The target was the Activator of HSP90 ATPase from Micrococcales, possibly a single domain of the protein, and the binder was an antibody Fv.

Target sequence: MRASRDSVSVAHVVAVTPDVVWRALTVDRVAWWPDLRFDAAVGATVAETWIEAGRQRQAHGIVTRCEEPGVLAFRWREDGWAAPLEVTFRLEPHGAATSVTITETGFRHAGVPPTLADEHEEGWSYHLTRLARACGMIEAYRPRIERTP

Starting design: VH: EVQLQESGPSLVKPSQTLSLTCSVTGDSITADWWSWIRKFPGNKLEYMGYIGKSGLTRYHPSLKSRISITRDTSKNQHYLQLSSVTTEDTATYYCANIFLDYWGEGTLVTVSA VL: DIVLTQSPATLSVTPGDSVSLSCRASQSVYKLLHWYQQKSHESPRLLIKYANFLESGIPSRFSGSGSGTDFTLSINSVETEDFGMYFCQQDRRFPYTFGGGTKLEIK

Modelled complex:
């Protein structure tokens, strides 16, 4: 029996509406995560690149769900893995804010090192924090419209 | 309000281990990623590494054989250890969060015989 | 490693002058470039994040511009408290790196 987890899940409440989070995750992702590339459409290719031990590494995949503004999902893998991992972003209203949950599954069947799930959990937590920080920048770029209540 | 304070010896002999403490108040150290940065004489800044929310670490490749970043969550402190120091390790050492928007006051460490 | 090259190394000005400080990256950092001020005997202080986003509490005379490899920090009408060191920093790729700094000093 393997000791490693099959899934990881991280969550963050972000003080903007789901539409703003969706824009940060899709249209404006280059501002906070330029190495993750995909168009927000089912069937679009996904790529992530990084440097590890002086070598460029790459993961690749396909967008599997794109249900604006609430769900974005993709599969991805590195060459040599037995199966892809499945990633889902869920954006749910939380009062005037958004609850963002990222879930990644499939570690037990992917043929990956036993530490990968822990590494990915840390990475998703980090990138989710960067997403939250980027959402304030997106609000700053919007024209403001004055209204009388 | 998050505040950071470095502490430790100001003088270390060559070949010894430099050991510093970062005390964090105003938030739990498990709520963020915490960095060590140093500034050499001549104003060169170097990002040394960090410890994450889960305790996982990442180190500058040039230091990875000599550096250790650890924590004690019950004391709300994280620590830098740098082994086998030389005079080239003389610098002001800072702790900060990973986004570098909270910095400690810094502590000068001189490596000298 | 991404090398950040700042110029000039020293900038001597009179209070009231407007100045621009340059930071050039050895490869694209997109907008993942941040600016810090460090006065004597103080810790670095974040001024500008993500190339052009002014940090809360920083005077509006500071502004940033650029993306990719070429970045500028501008100070409109330098005040006496602005003298000190200015560093750019990138978090596009680990290891994160700093520029060599620009010293802003009184003429």
């Amino acid at each position: 029996m393997r000791a490693s987890r099959d899934s990881v899940s991280v969550a963050h409440v972000v003080a903007v509406t789901p539409d703003v989070v969706w824009r940060a995750l899709t249209v404006d992702r280059v501002a906070w995560w330029p190495d993750l590339r995909f168009d927000a459409a089912v069937g679009a290719t996904v790529a992530e690149t990084w440097i590890e031990a002086g070598r460029q590494r790459q993961a690749h995949g396909i967008v599997t769900r794109c249900e604006e503004p609430g769900v974005l999902a993709f599969r991805w893998r590195e060459d040599g893995w037995a199966a892809p991992l499945e990633v889902t972003f869920r954006l749910e209203p939380h009062g005037a804010a958004t609850s963002v949950t990222i879930t990644e599954t499939g570690f037990r069947h992917a043929g990956v090192p036993p530490t990968l799930a822990d590494e990915h959990e840390e990475g998703w937590s980090y990138h989710l924090t960067r997403l939250a920080r980027a959402c304030g920048m997106i609000e700053a770029y919007r024209p403001r419209i004055e209204r009388t209540p | 309000e998050v505040q950071l304070q470095e502490s430790g010896p100001s003088l270390v002999k060559p070949s010894q281990t430099l050991s510093l403490t970062c005390s964090v108040t105003g938030d739990s150290i498990t709520a963020d990623w915490w960095s060590w940065i140093r500034k050499f004489p001549g104003n060169k800044l170097e990002y040394m590494g960090y410890i994450g929310k889960s305790g996982l670490t990442r180190y500058h490749p040039s230091l990875k054989s000599r550096i250790s970043i650890t924590r004690d969550t019950s004391k709300n402190q994280h620590y830098l250890q740098l082994s086998s120091v030389t005079t080239e390790d003389t610098a002001t050492y800072y702790c900060a969060n990973i986004f570098l928007d909270y910095w400690g006051e810094g502590t000068l460490v001189t490596v000298s015989a | 490693d991404i090398v950040l090259t700042q110029s000039p190394a020293t900038l001597s000005v009179t209070p009231g002058d407007s100045v621009s400080l340059s930071c050039r990256a050895s490869q694209s950092v997109y907008k993942l470039l941040h600016w810090y001020q460090q006065k004597s005997h103080e810790s670095p202080r974040l001024l500008i994040k993500y190339a052009n986003f002014l940090e809360s509490g920083i005077p509006s005379r500071f502004s940033g511009s650029g993306s990719g490899t070429d970045f500028t920090l501008s100070i409109n009408s330098v005040e006496t408290e602005d003298f000190g060191m200015y560093f750019c920093q990138q978090d596009r790729r680990f290891p994160y790196t700093f520029g060599g700094g620009t010293k802003l000093e009184i003429k």

The site was mainly helical. It ran from the acidic E122, past Y126 and T129, to the basic R130 and R133 and on to M137 and Y141, beside a loop bearing P34 and D35. Below, H: and L: mark the binder's heavy and light chains, each numbered sequentially, and target residues have no prefix. All structures and binding effects were predicted by computation, and none was measured at the bench.

## Step 1: L:K31R and L:Y96A

Together, L:K31R and L:Y96A were predicted to improve binding. Position L:31 in CDR-L1 stayed positive and had no lasting target contact in either form. In CDR-L3, L:Y96 had only grazed Y126, and alanine lost that touch. These contacts did not explain the gain. Both changes entered the working design.

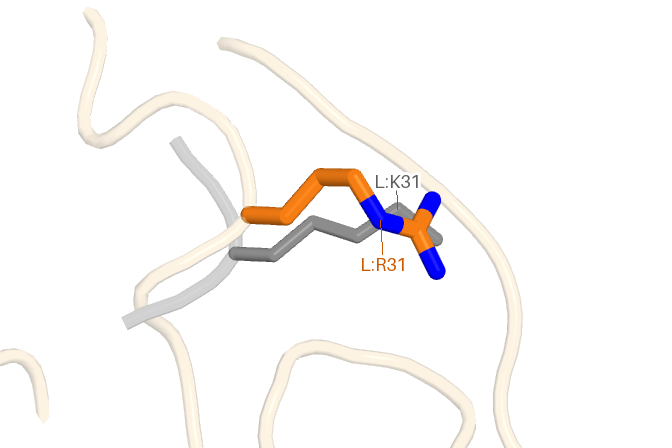
The L:K31R change, with the old side chain gray and the new one orange; target residues, blue in these close-ups, are too distant to appear here. Dashes in these pictures mark polar contacts in a single prediction; the description keeps to bonds found in a majority of the models.

## Step 2: L:Y30V and L:R92N

With L:Y30V and L:R92N, the design was predicted to bind far worse. L:Y30 in CDR-L1 had rested on V30 and P34, whereas the shorter valine reached only P34. In CDR-L3, neutral asparagine could not replace the salt bridge from L:R92 to D35. Either loss could have loosened the hold on this loop, and the pair was discarded.

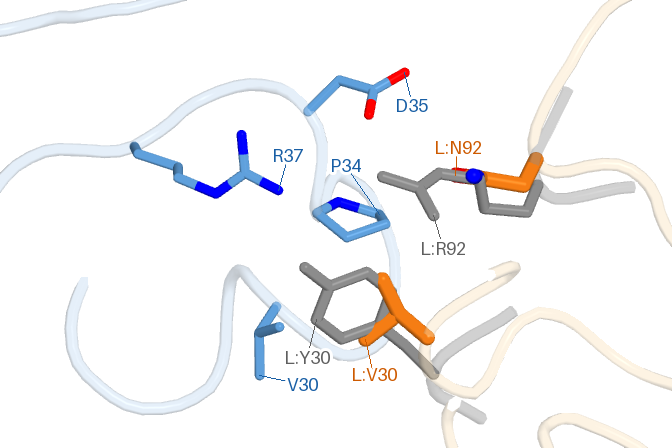
L:Y30V and L:R92N beside target residues V30, P34, D35 and R37.

## Step 3: H:F99V and L:Y30F

Combining H:F99V with L:Y30F was computed to be strongly unfavorable, and neither was kept. H:F99 in CDR-H3 had lain against Y126, T129, R130 and R133, a surface that valine is probably too small to cover. At L:30, phenylalanine retained the ring but lacked the hydroxyl. The variant could not be placed reliably on the target, so its contacts were unknown.

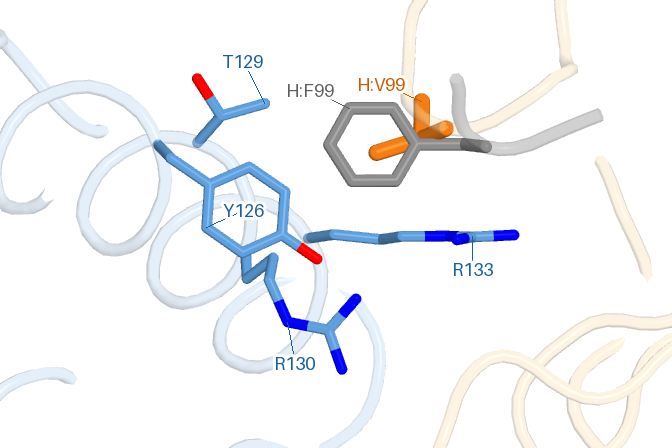
H:F99V with target residues Y126, T129, R130 and R133.

## Step 4: H:F99V, L:D91G and L:R92Q

The set H:F99V, L:D91G and L:R92Q left the design much less likely to bind, by the model. Besides removing the CDR-H3 ring, it took away the CDR-L3 charges that had paired L:D91 with R130 and L:R92 with D35. No dependable complex emerged, and the blame could not be divided among the changes. The working design stood.

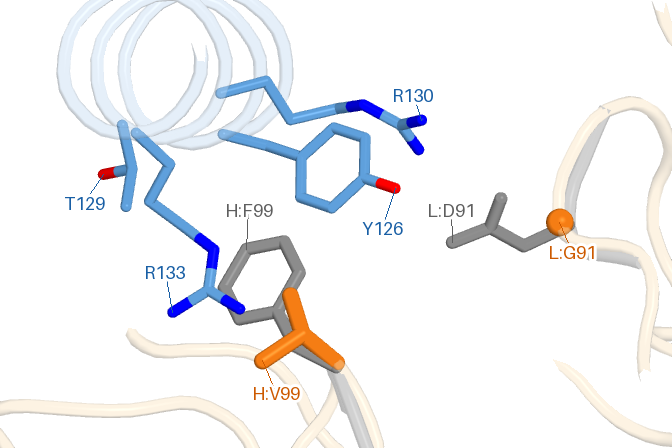
H:F99V and L:D91G, superposed on the earlier design's pose, near Y126, T129, R130 and R133.

## Step 5: H:W33F and H:S54T

H:W33F and H:S54T were jointly expected to help. In CDR-H1, phenylalanine gave up the tryptophan's hydrogen bond to E122 and its contact with T129, but packed against E122, S125 and Y126. In CDR-H2, threonine preserved the serine's hydrogen bonds to E122 and added packing, plausibly through its extra methyl group.

Elsewhere, backbone hydrogen bonds formed between H:L56 and E122 and between L:D91 and R130, while H:F99 slipped off Y126. A closer fit around E122 may have outweighed the losses. Both changes were carried forward.

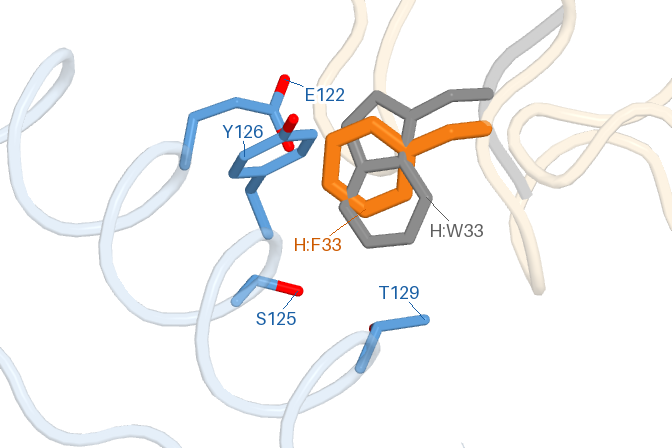
H:W33F with target residues E122, S125, Y126 and T129.

## Step 6: H:Y50P, L:L32F and L:L54I

H:Y50P, L:L32F and L:L54I were predicted to impair binding severely. H:Y50 in CDR-H2 had packed on Y126 and L:L32 in CDR-L1 on P34, while L:L54 in CDR-L2 had only brushed Y141. Proline may have distorted the backbone as well as removing a ring, or phenylalanine may have crowded P34. With no trustworthy pose, these remained conjectures, and the set was dropped.

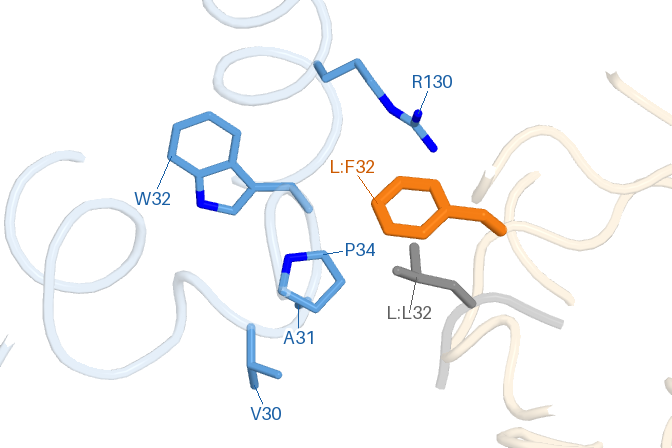
L:L32F among target residues V30, A31, W32, P34 and R130.

## Step 7: H:F33Y, H:G52Y and L:Y30L

A variant carrying H:F33Y, H:G52Y and L:Y30L was computed to be highly unfavorable and was set aside. H:Y33 added hydrogen bonds to E122 and the Y126 backbone, and H:Y52 packed on E122 and S125, where glycine had scarcely made contact. However, H:K53 and H:T54 lost their hydrogen bonds to E122, suggesting that the added bulk displaced CDR-H2. Leucine at L:30 also kept only P34, losing V30 and a hydrogen bond to R37.

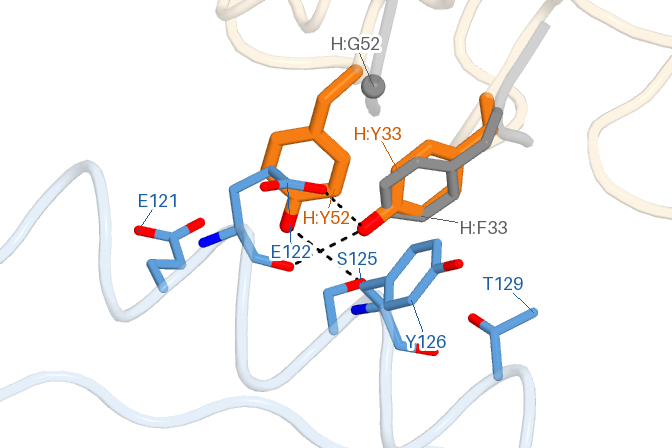
H:F33Y and H:G52Y facing E121, E122, S125, Y126 and T129.

## Step 8: H:K53N and L:Y50K

Introducing H:K53N and L:Y50K was expected to hurt. In CDR-H2, position H:53 lost its backbone hydrogen bond to E122 and merely skimmed S125. In CDR-L2, lysine kept the tyrosine's contact with M137 and hydrogen-bonded to the A31 backbone, but no longer packed on R133. A positive charge probably suited this arginine-rich area less well than a ring. Neither change was adopted.

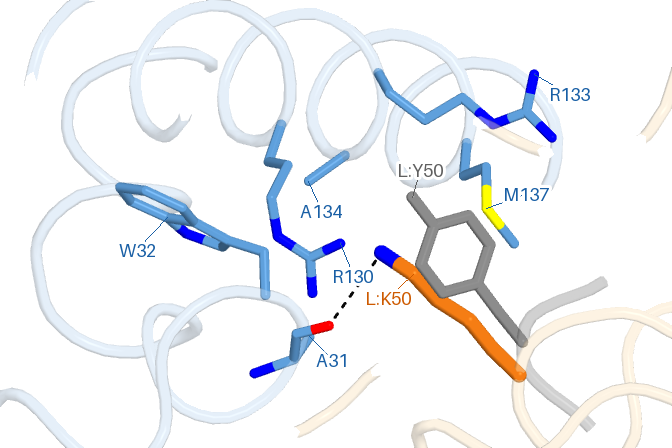
L:Y50K near target residues A31, R130, R133, A134 and M137.

## Step 9: H:G52V and L:Y50K

When L:Y50K was paired with H:G52V, the model made binding far less likely. The ring against R133 and M137 was again removed, and a branched side chain replaced the glycine next to E122. No credible pose was obtained. As in step 7, the result was consistent with little spare room at H:52, and the working design was unchanged.

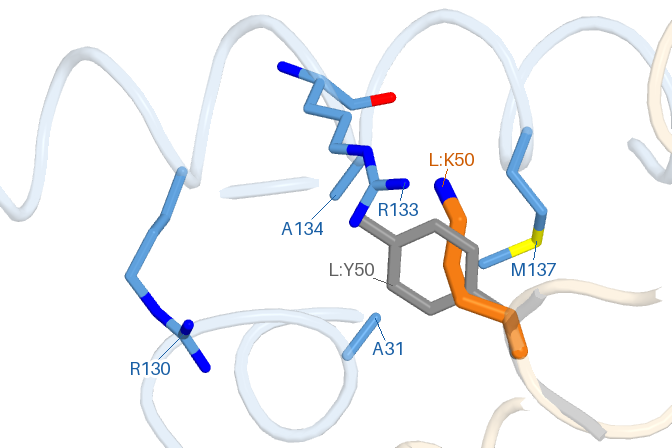
L:Y50K, overlaid on the earlier design's pose, with A31, R130, R133, A134 and M137.

## Step 10: H:T57A, L:F53V and L:A96Y

After H:T57A, L:F53V and L:A96Y, the design was predicted to bind better. The tyrosine restored at L:96 now hydrogen-bonded to Y126, which alanine had not reached. In CDR-L2, valine kept the phenylalanine's packing on Y141 but relinquished M137 and A140. H:57 in CDR-H2 made no stable contact before or after, although nearby H:G55 gained a backbone hydrogen bond to E122. The new hydrogen bonds may have contributed, but no change was tested alone. All three joined the working design.

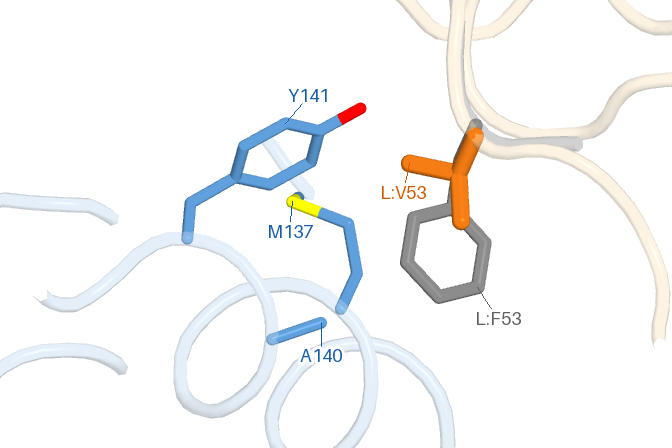
L:F53V beside target residues M137, A140 and Y141.

## Step 11: H:F99W and L:Y96F

H:F99W with L:Y96F was predicted to impair binding. Tryptophan made richer contacts than phenylalanine, reaching Y126 and hydrogen-bonding to T129 and R133. Yet L:F96, lacking a hydroxyl, lost the hydrogen bond to Y126, and the bonds from H:K53 to T129 and H:G55 to E122 disappeared. The larger ring may have shifted the heavy chain. The pair was not retained.

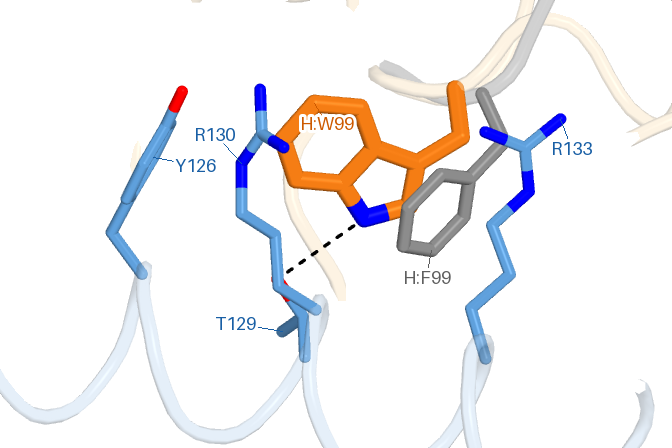
H:F99W against Y126, T129, R130 and R133.

## Step 12: H:Y50K, L:Y30R and L:D91E

The changes H:Y50K, L:Y30R and L:D91E were expected to hurt greatly. Lysine barely reached Y126, where H:Y50 had packed, and arginine at L:30 kept P34 but lost V30. The longer L:E91 formed salt bridges with both R130 and R133, but the backbone hydrogen bond to R130 went, as did the salt bridge from H:D101 to R133. The new ion pair thus seemed only to replace an old one, while tyrosine packing was lost. The set was rejected.

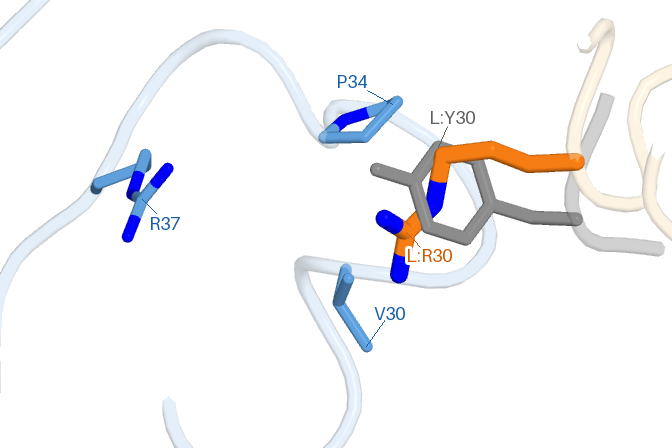
L:Y30R with target residues V30, P34 and R37.

## Step 13: H:D32N and L:Y96W

H:D32N and L:Y96W left predicted binding essentially unchanged. H:D32 in CDR-H1 had only a faint contact with T129, which asparagine lost. Tryptophan at L:96 packed on Y126 instead of hydrogen-bonding to it, suggesting that either interaction could serve. The working design was kept as it was.

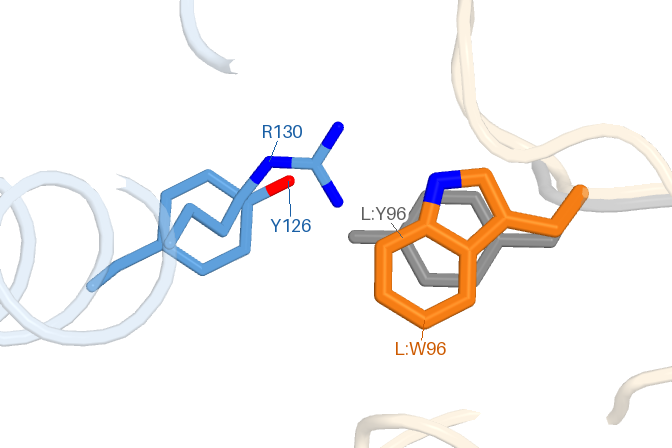
L:Y96W next to target residues Y126 and R130.

## Step 14: H:L56R and L:N52S

The pair H:L56R and L:N52S was computed to be about neutral. In CDR-H2, arginine reproduced the leucine's backbone hydrogen bond and packing at E122, but formed no salt bridge despite the acidic surroundings. In CDR-L2, serine lost the asparagine's hydrogen bond and packing at Y141, while L:V53 gained contact with M137. Both positions appeared tolerant, and neither change was taken up.

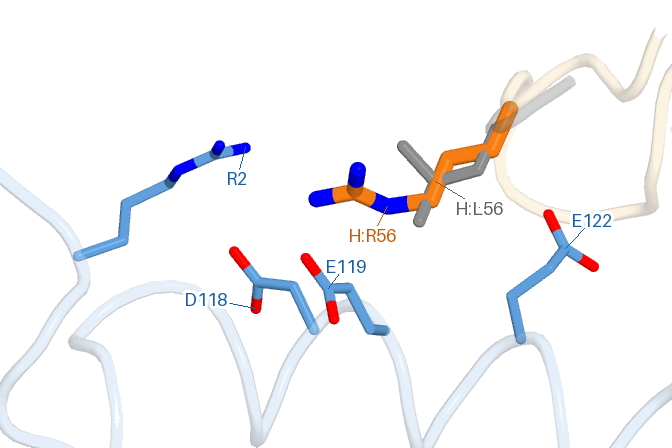
H:L56R near target residues R2, D118, E119 and E122.

## The final design and what the target favored

The best design was that of step 10, which had a confidently modelled interface and was predicted to bind far better than the start. It carried H:W33F, H:S54T, H:T57A, L:K31R and L:F53V, with L:96 back to its original tyrosine.

Final design: VH: EVQLQESGPSLVKPSQTLSLTCSVTGDSITADFWSWIRKFPGNKLEYMGYIGKTGLARYHPSLKSRISITRDTSKNQHYLQLSSVTTEDTATYYCANIFLDYWGEGTLVTVSA VL: DIVLTQSPATLSVTPGDSVSLSCRASQSVYRLLHWYQQKSHESPRLLIKYANVLESGIPSRFSGSGSGTDFTLSINSVETEDFGMYFCQQDRRFPYTFGGGTKLEIK

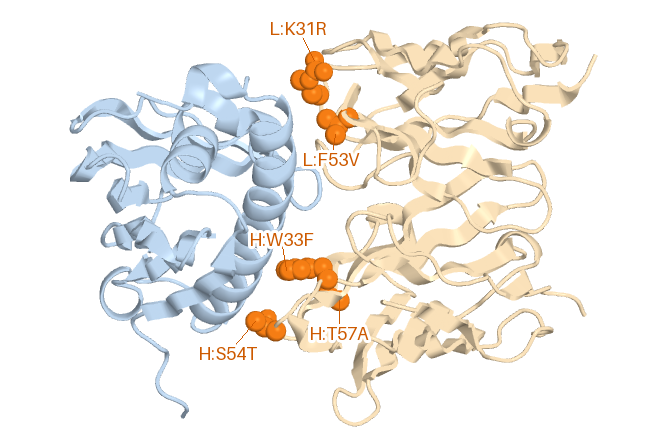
The final complex, with the target pale blue, the binder pale orange and the side chains that differ from the start as orange spheres.

Because changes always came in groups, the preferences at single positions were inferences. The predictions favored a CDR-H2 that held E122 through backbone hydrogen bonds from H:53 to H:56, with a small hydroxyl side chain at H:54 and glycine at H:52. Along the helix from Y126 to M137, they favored aromatic rings: phenylalanine at H:33 and H:99, and tyrosine at H:50 and L:50. Tyrosine or tryptophan served at L:96.

The favored designs also matched the target's charges, setting L:D91 against R130, H:D101 against R133, and L:R92 and L:R93 against D35, while L:Y30 and L:L32 covered P34. The predictions argued against combinations that replaced L:Y30, resized H:F99, enlarged H:G52, put lysine at H:50 or L:50, or neutralized L:D91 or L:R92. Extra contacts brought no predicted benefit when they came with a weaker hydrogen-bond network around E122.